# Following a minibinder's mutations against dTTP/UTP pyrophosphatase

The target was a bacterial dTTP/UTP pyrophosphatase.

Target sequence: MHKKIILASSSPRRKELLAKLGIEFEVISPLVDEVPLKYESPADFALRVSTEKPLSVARGLESDCVVIGADTIVVVDEEILGKPRNKEEAKYMLEKISGREHRVITAFSIVKPKREILHRETAESRVRIKTLAPWEIEGYIKTGEPMDKAGAYGAQGVGAFMIEEIKGSYTNIVGLPLSQLVDALTKLGILKLFGEDGNSRKSKNHTREN

Starting binder: MKEEMEKLLKEYEEFLDKNGINAKYQGVGFLKVLLKENDYEIARNYIKSSVKYLKKFIKRRKQ

Structure prediction before any mutation:
């Protein structure tokens, strides 16, 4: 049976990251609320949303598919920094992370239709941002890059200029921890990253001895 | 104006708490900075739009 892979995400960054694995997949944008609930830890919030996204997409799909979802949050001083809703909030977020270390948590989930959860995992990286001058903050905001990113910055684009140090996974910071995701997909039998032997039972014409 | 806006922020925090929503994600830190800097119109508009969105979320959770 042929397993179809679906990425339940509206993030171009996650699409690009998953595409690096050289596998075929479809992208379907989820419609879920990303509102943290009282008493959820940051990790629990990310994990819940990462699961709700692929489950919402899988609801109308056939049972021979696998759906991957993720959620990425930035945490500073026990505050979860979401996507800025305006330029003033982007400035606030950039000022808050400027010259400091913060946490980036990405959770991902791998599910099948009918609410079958195959895998759930969180990954955490720590990122140190250089001290940002006001003109750097203003200039960066004018690019528009902050507006669709947790914490108002991204590591793949021009925002890379502000990152002094990363502890942990880079792909986690971008939005999909590939090391952990590949391990999970491999363990589940969904992915064989470097392919199988081009002939899974070596040709009898070629491998016979005796 | 400052006193009115401080009351509005307190009412927003109470709205979040009453509805089981984590205030640390819903812009309260940003709003406090706006009030300290006397950016009252931005703060009012932020709260208004946030409440509008969150009421839809709350309604969906009750279903």
């Amino acid at each position: 049976m042929h397993k179809k892979i679906i990425l339940a995400s509206s993030s171009p960054r996650r699409k690009e990251l998953l595409a690096k694995l050289g596998i075929e997949f479809e992208v379907i944008s989820p419609l879920v609320d990303e509102v943290p609930l009282k008493y959820e830890s940051p990790a629990d919030f990310a994990l819940r949303v990462s699961t709700e996204k692929p489950l919402s997409v899988a609801r109308g799909l056939e049972s021979d598919c696998v759906v991957i979802g993720a959620d990425t949050i930035v945490v500073v001083d026990e505050e979860i920094l979401g996507k800025p809703r305006n330029k003033e909030e982007a400035k606030y977020m950039l000022e808050k992370i400027s010259g400091r270390e913060h946490r980036v948590i990405t959770a991902f989930s791998i599910v099948k239709p009918k609410r079958e959860i195959l895998h759930r995992e969180t990954a955490e990286s720590r990122v140190r941002i250089k001290t940002l001058a006001p003109w750097e903050i203003e200039g960066y905001i004018k690019t528009g890059e902050p507006m669709d990113k947790a914490g108002a910055y991204g590591a793949q684009g021009v925002g890379a200029f502000m990152i002094e140090e990363i502890k942990g996974s880079y792909t986690n910071i971008v939005g999909l921890p590939l090391s952990q995701l590949v391990d999970a997909l491999t363990k589940l039998g969904i992915l064989k990253l470097f392919g199988e032997d081009g002939n899974s039972r070596k040709s009898k014409n070629h491998t016979r001895e005796n | 104006m400052k006193e009115e806006m401080e009351k509005l922020l307190k009412e927003y925090e109470e709205f979040l708490d009453k509805n089981g929503i984590n205030a640390k994600y819903q812009g309260v830190g940003f709003l406090k900075v706006l009030l300290k800097e006397n950016d009252y119109e931005i703060a009012r508009n932020y709260i208004k739009s946030s409440v509008k969105y969150l009421k839809k979320f709350i309604k969906r959770r009750k279903q």

All structures and outcomes here were computed rather than measured, so every effect on binding is a prediction.

## 1. G27H and F30N

The predicted grip of the G27H/F30N variant loosened greatly compared with the starting design, which remained the template. In the binder's second helix, F30 had rested against target E88, E89 and Y92, while loop residue G27 grazed target E89. The variant could not be placed reliably, so lost aromatic packing and a crowded loop were only possible explanations.

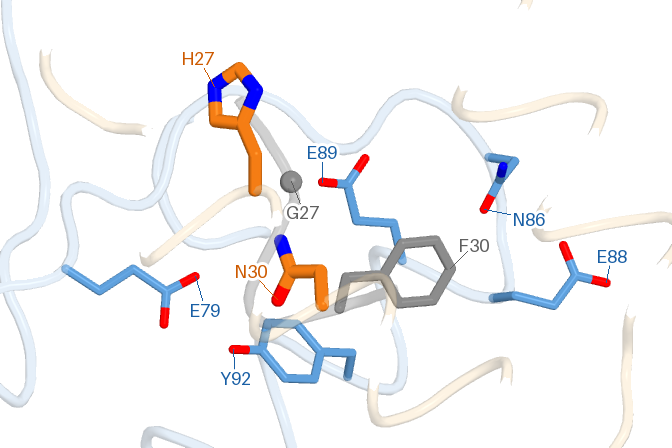
F30N and G27H, overlaid on the earlier pose, with old side chains gray, new ones orange, and target residues including E88, E89 and Y92 blue. Only one of the repeated predictions is pictured each time, with dashes for its possible hydrogen bonds; some don't hold up in repeat predictions, and the text doesn't count them.

## 2. G20S, K24T, Y46F and R60N

Within the binder, G20S, K24T, Y46F and R60N probably decreased predicted affinity. Lacking a hydroxyl, the new F46 in the third helix still lay against target R85 and E89 but could not hydrogen-bond to E89. K24T and R60N removed salt bridges to target E78 and D33, respectively, while G20S preserved a backbone bond to target K38. Any cost may have come from the lost polar contacts.

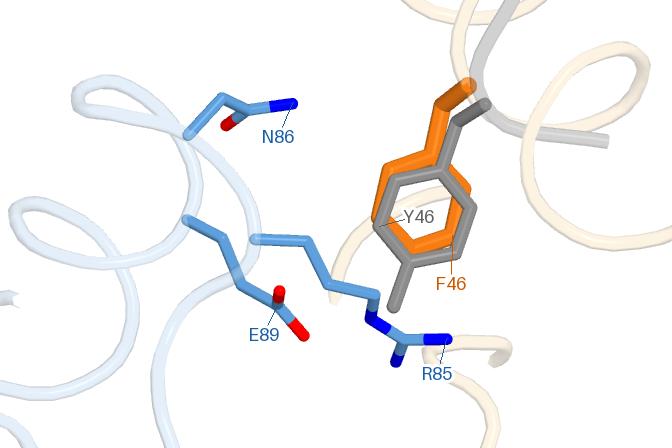
Y46F beside target R85, N86 and E89.

## 3. F30Y, Y46R, S49I and S50K

When F30Y, Y46R, S49I and S50K were made, predicted binding went down. Binder Y30 kept the old ring's partners, and I49 made no lasting contact. Y46R exchanged contacts with target R85 and E89 for a salt bridge to target E88, which binder I42 stopped touching. S50K replaced a hydrogen bond to target R85 with a nearby positive charge, suggesting repulsion.

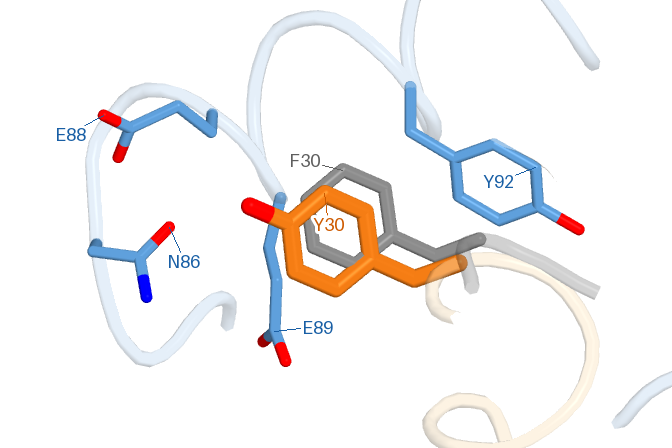
F30Y with target E88, E89 and Y92.

## 4. I42N and S49N

Once I42N and S49N went in, the template was predicted to be much the better binder. In the binder's third helix, I42 had leaned on target E88, and S49 had only brushed target R85. No dependable bound arrangement emerged. Glutamate's carbon stem can support hydrophobic packing, for which asparagine may have been a poor substitute.

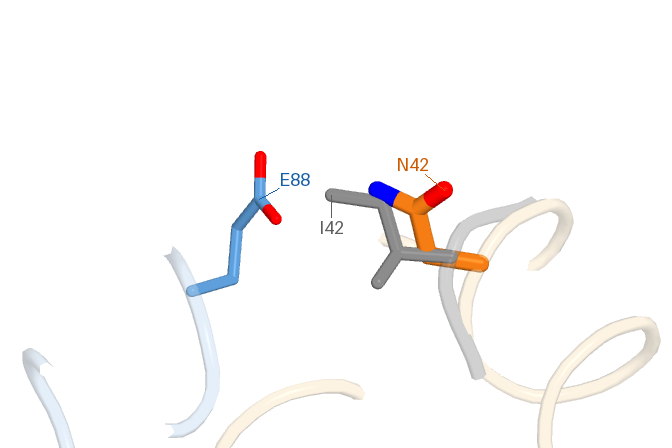
I42N next to target E88.

## 5. N22S and F57Y

With N22S and F57Y, the binder was expected to bind more tightly, and this variant became the template. In the binder's loop, S22 retained the backbone hydrogen bond and packing with target P36. In its third helix, Y57 lay against target D33 and V35, as phenylalanine had. These unchanged contacts did not explain the gain, and neither mutation was tested alone.

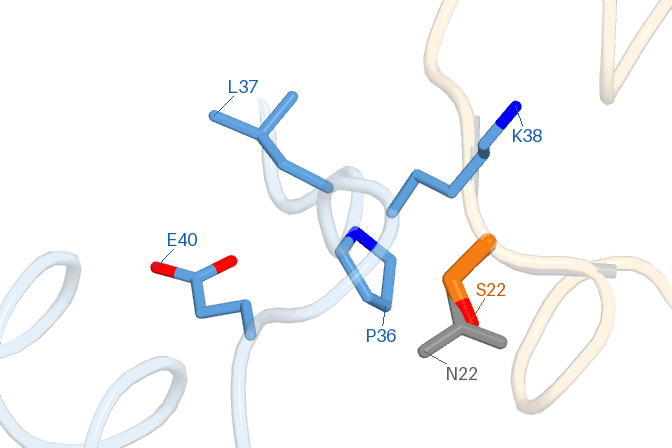
N22S alongside target P36, L37 and K38.

## 6. S22V and Y46Q

The S22V/Y46Q variant had a computed affinity far below the template's. Binder V22 touched target K38 and lost the backbone bond to target P36, perhaps because its branched side chain shifted the loop. Binder Q46 hydrogen-bonded to target N86 and E89 and still met R85, but no longer packed against E89 as the ring had.

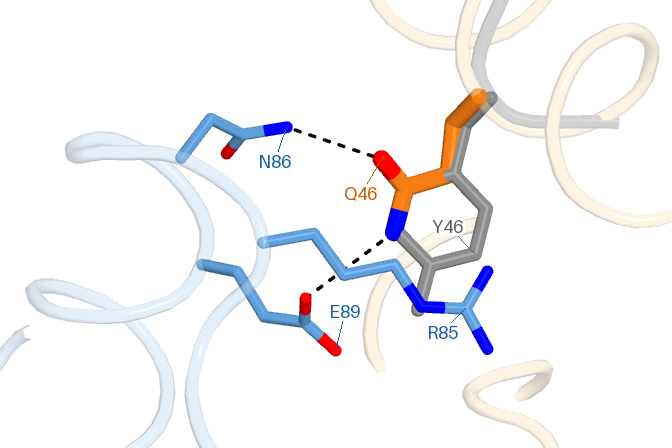
Y46Q among target R85, N86 and E89.

## 7. I21L, Y46L, L54Q and R60Y

The modelled hold of the I21L/Y46L/L54Q/R60Y variant weakened sharply. Binder I21 and L54 had both covered target V35, Y46 had engaged target R85 and E89, and R60 had paired with target D33. The mutations put hydrophobic packing, hydrogen bonding and charge pairing at risk together, and without a trustworthy pose their effects could not be traced.

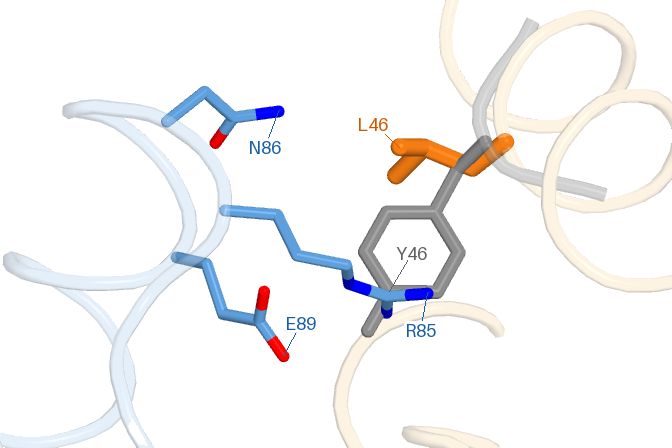
Y46L with target R85, N86 and E89.

## 8. K24R and S49E

In the binder, K24R and S49E increased predicted affinity, and both were carried forward. In the previous template, loop residue K24 had made a backbone hydrogen bond with target I80. The longer R24 lay against target P42, E78 and I80 and bonded to the backbone of E78, while binder Y25 shifted from target I80 to V35. Binder E49 had no stable partner, so arginine's reach was a plausible, though unisolated, cause.

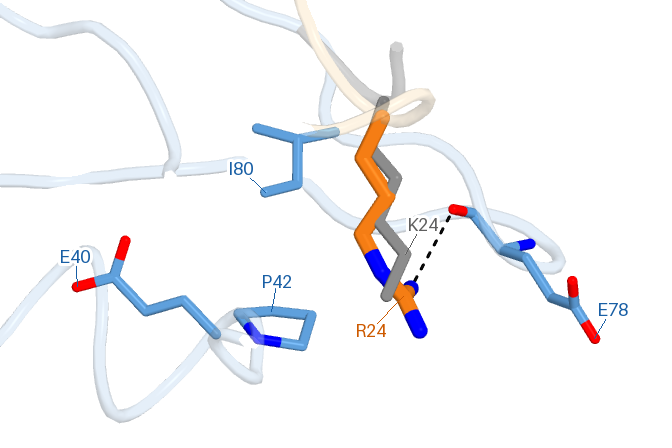
K24R near target P42, E78 and I80.

## 9. D17Q, I21M, R24M and L54M

Making D17Q, I21M, R24M and L54M sent predicted binding steeply down. D17Q, in the first helix, removed the charge that had paired with target K38, and methionine lacked the polar tip R24 could offer target E78. The other methionines replaced branched side chains against target V35. The variant's placement was too uncertain to reveal new contacts.

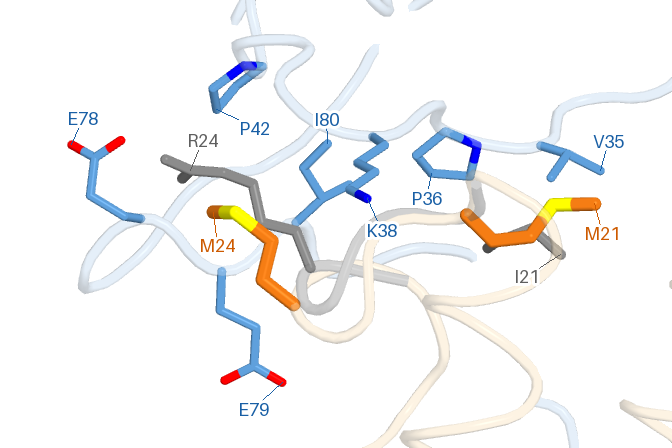
R24M and I21M with target V35, P36, E78 and I80.

## 10. Q26N and L54Q

After Q26N and L54Q were introduced, the template remained the stronger predicted binder by far. From the binder's loop, Q26 had hydrogen-bonded to target E89 and the backbone of K83, and rested on G82. One carbon shorter, N26 merely skimmed target P36 and R85, suggesting that reach mattered. Binder Q54 still met target V35, although binder Y53 lost its bond to target D33.

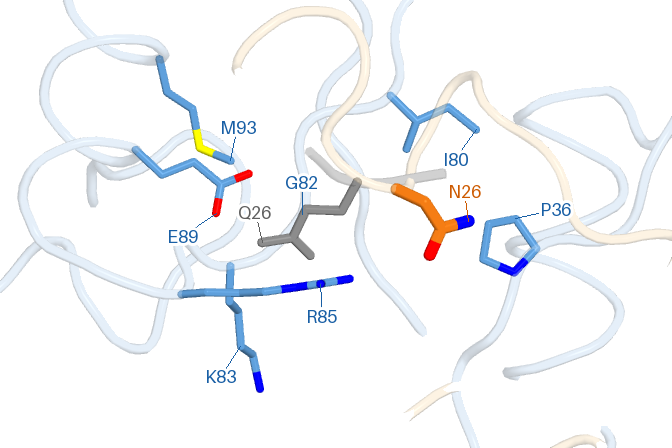
Q26N amid target P36, G82, K83, R85 and E89.

## 11. G29N, D39K, N45D and I58V

With G29N, D39K, N45D and I58V, tighter binding was expected, and all four entered the template. In the second helix, binder N29 hydrogen-bonded to target E79, which glycine had scarcely reached. D39K reversed a loop charge and formed a salt bridge with target E88, despite the positive target K91 nearby. Binder D45 and V58 made no lasting contact. The new links to acidic residues probably helped, but neither could be credited separately.

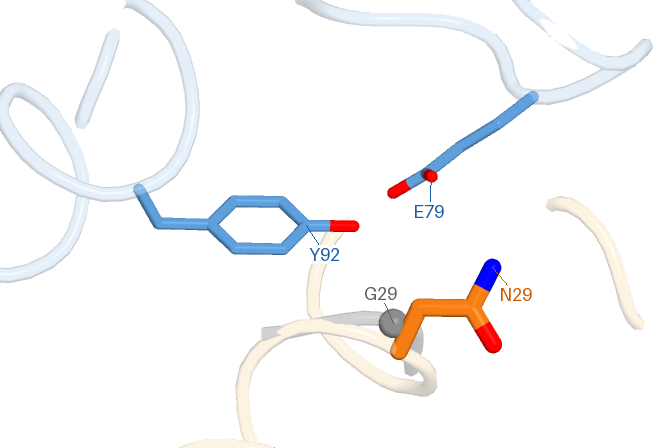
G29N beside target E79 and Y92.

## 12. D17E, R24H, S50P and Y57H

For variant D17E/R24H/S50P/Y57H, computed affinity fell far below the template's. Binder H24 lost arginine's salt bridge and hydrogen bond to target E78. Binder P50 touched target R85, but proline may have distorted the third helix. The other changes looked milder: E17 kept the salt bridge to target K38, and H57 kept its packing while adding a hydrogen bond to target D33.

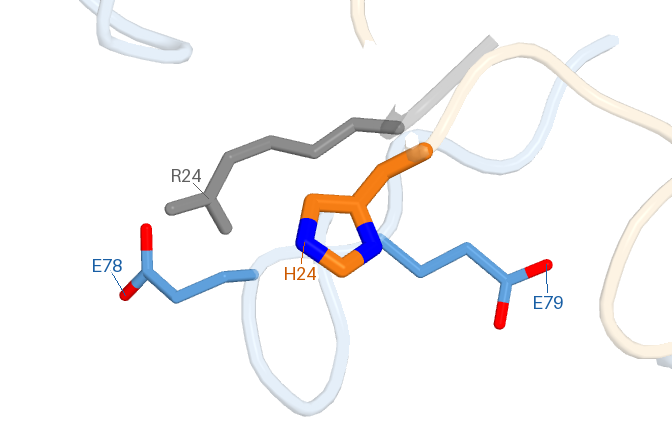
R24H near target E78 and E79.

## 13. S22D, N29A, F30W and Y46Q

The predicted grip of the S22D/N29A/F30W/Y46Q variant slackened greatly. N29A removed the hydrogen bond to target E79, and Y46Q lost those to target R85 and E89. Binder D22 held its backbone bond to target P36 but lost its packing, whereas W30 retained phenylalanine's partners. Binder R24 also loosened its contact with target E78, so the damage seemed widely spread.

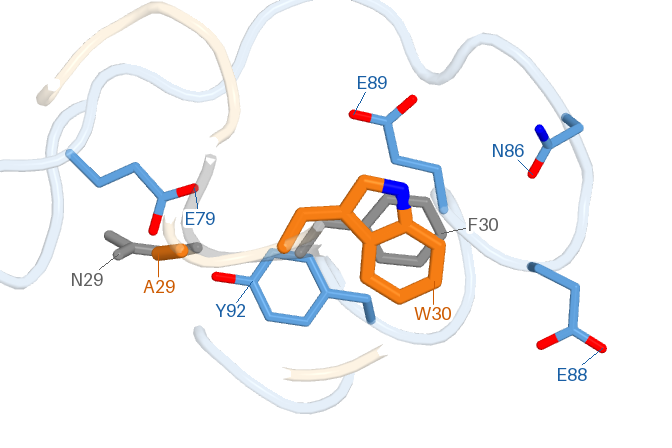
F30W and N29A with target E79, E88, E89 and Y92.

## 14. Y53V and L54V

Within the binder, Y53V and L54V left predicted affinity about the same, and the template was retained. Both third-helix valines hardly reached target V35, and binder positions 53, 57 and 60 lost contacts with target D33. New hydrogen bonds from binder D17, R24 and S50 to target K38, I80 and R85, respectively, may have compensated, or the lost contacts may have contributed little.

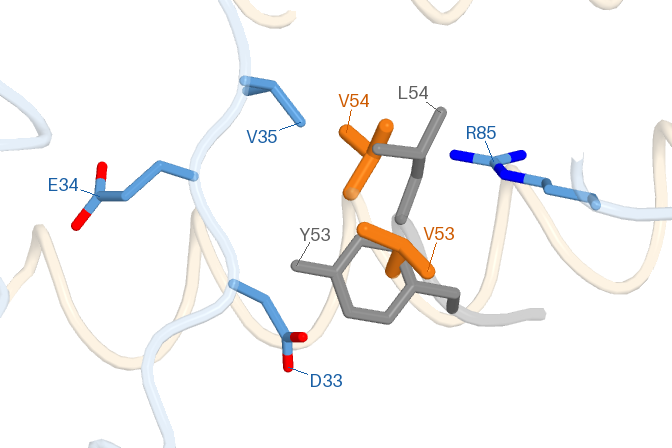
Y53V and L54V near target D33, V35 and R85.

## 15. M5L, Q26M, N29P and I42T

When M5L, Q26M, N29P and I42T were made, modelled binding dropped sharply. Lacking an amide, binder M26 lost the hydrogen bonds to target G82, K83 and E89 and settled against P36. Binder P29 touched target E79 without bonding to it, T42 still met target E88, and L5 had no stable target contact. As with Q26N, losing glutamine's network was a likely contributor.

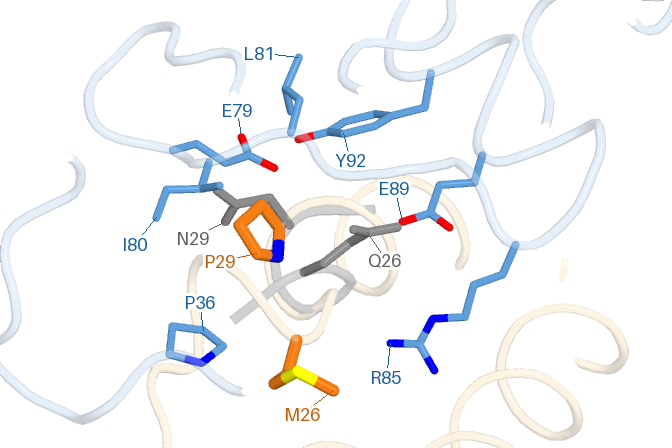
Q26M and N29P among target P36, E79 and E89.

## 16. S22L and Y46R

With S22L and Y46R in place, the variant was predicted to trail the template by a wide margin. Binder L22 kept its contacts with target P36 but left L37. Binder R46 formed a salt bridge with target E89, yet brought a positive charge beside target R85. Neutral tyrosine, which had hydrogen-bonded to both, appeared better suited to this mixed-charge patch.

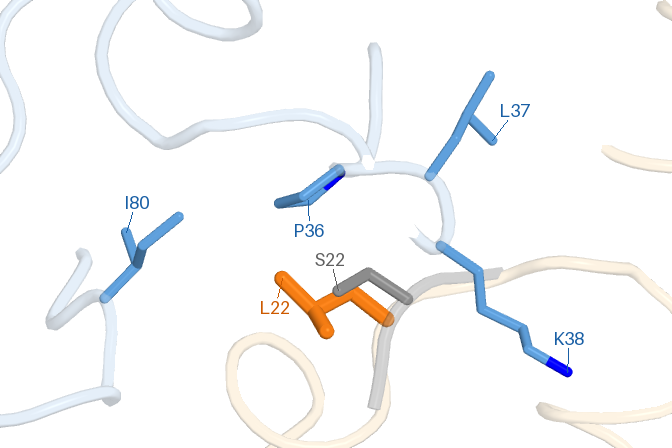
S22L alongside target P36, L37 and K38.

## 17. I42L and Y53W

With I42L and Y53W, the binder was expected to bind less tightly. Binder L42 still rested on target E88, while W53 covered target D33 and V35 without tyrosine's hydrogen bond to D33. That bond had also vanished in the Y53V variant without a net penalty. A likelier explanation lay in the loop, where binder Q26 lost its packing against target G82 and its bond to the backbone of K83.

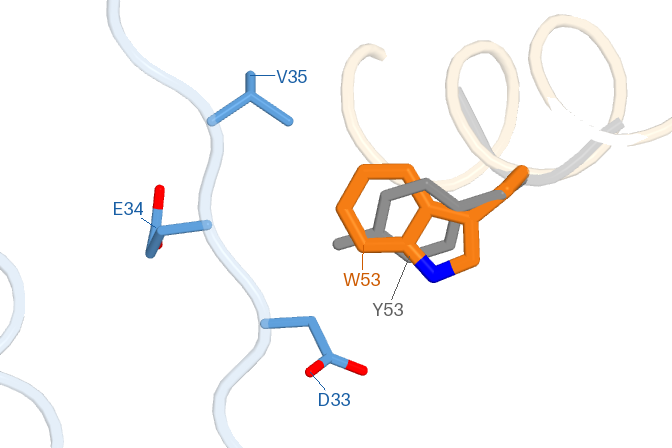
Y53W beside target D33, E34 and V35.

## The resulting design

Variant 11 was the best overall and was predicted to bind far better than the starting design. It carried N22S, K24R, G29N, D39K, N45D, S49E, F57Y and I58V.

Final binder: MKEEMEKLLKEYEEFLDKNGISARYQGVNFLKVLLKENKYEIARDYIKESVKYLKKYVKRRKQ

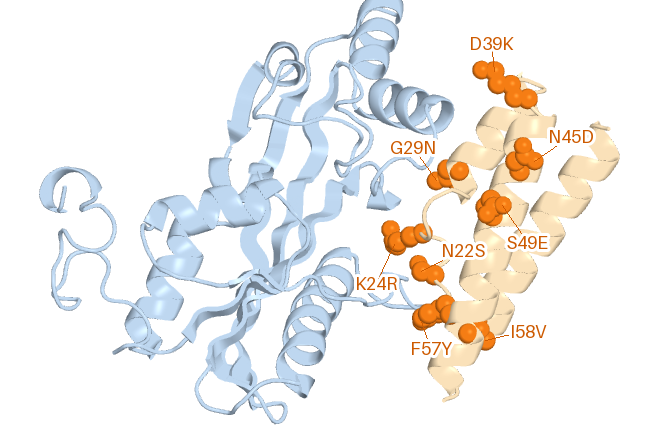
The whole final complex, with the target pale blue, the binder pale orange and side chains that differ from the start as orange spheres.

## What this target wants from a binder

Because mutations always came in groups, preferences at single positions are inferences. In the binder's first loop, the predictions favored backbone pairing of G20 and a small S22 with target K38 and P36, respectively, flanked by an acidic D17 for target K38 and a hydrophobic I21 for target V35. They also favored polar side chains with suitable reach: arginine at 24 for target E78, glutamine at 26 for target G82, K83 and E89, and asparagine at 29 for target E79.

Around the target helix bearing E88, E89 and Y92, the favored binder offered an aromatic F30, hydrophobic V33 and I42, and a positive K39. Its Y46 supplied both a ring and a hydroxyl between target R85 and E89. Binder Y53, L54, Y57 and R60 covered target D33 and V35, where shrinking positions 53 and 54 together to valine was tolerated.

The predictions disfavored variants that shortened Q26 or removed its amide, replaced R24 or Y46, put asparagine at 30 or 42, or introduced proline into a helix. They also argued against positive charge at binder positions 46 and 50, since target R85 sat close by on this otherwise largely acidic surface.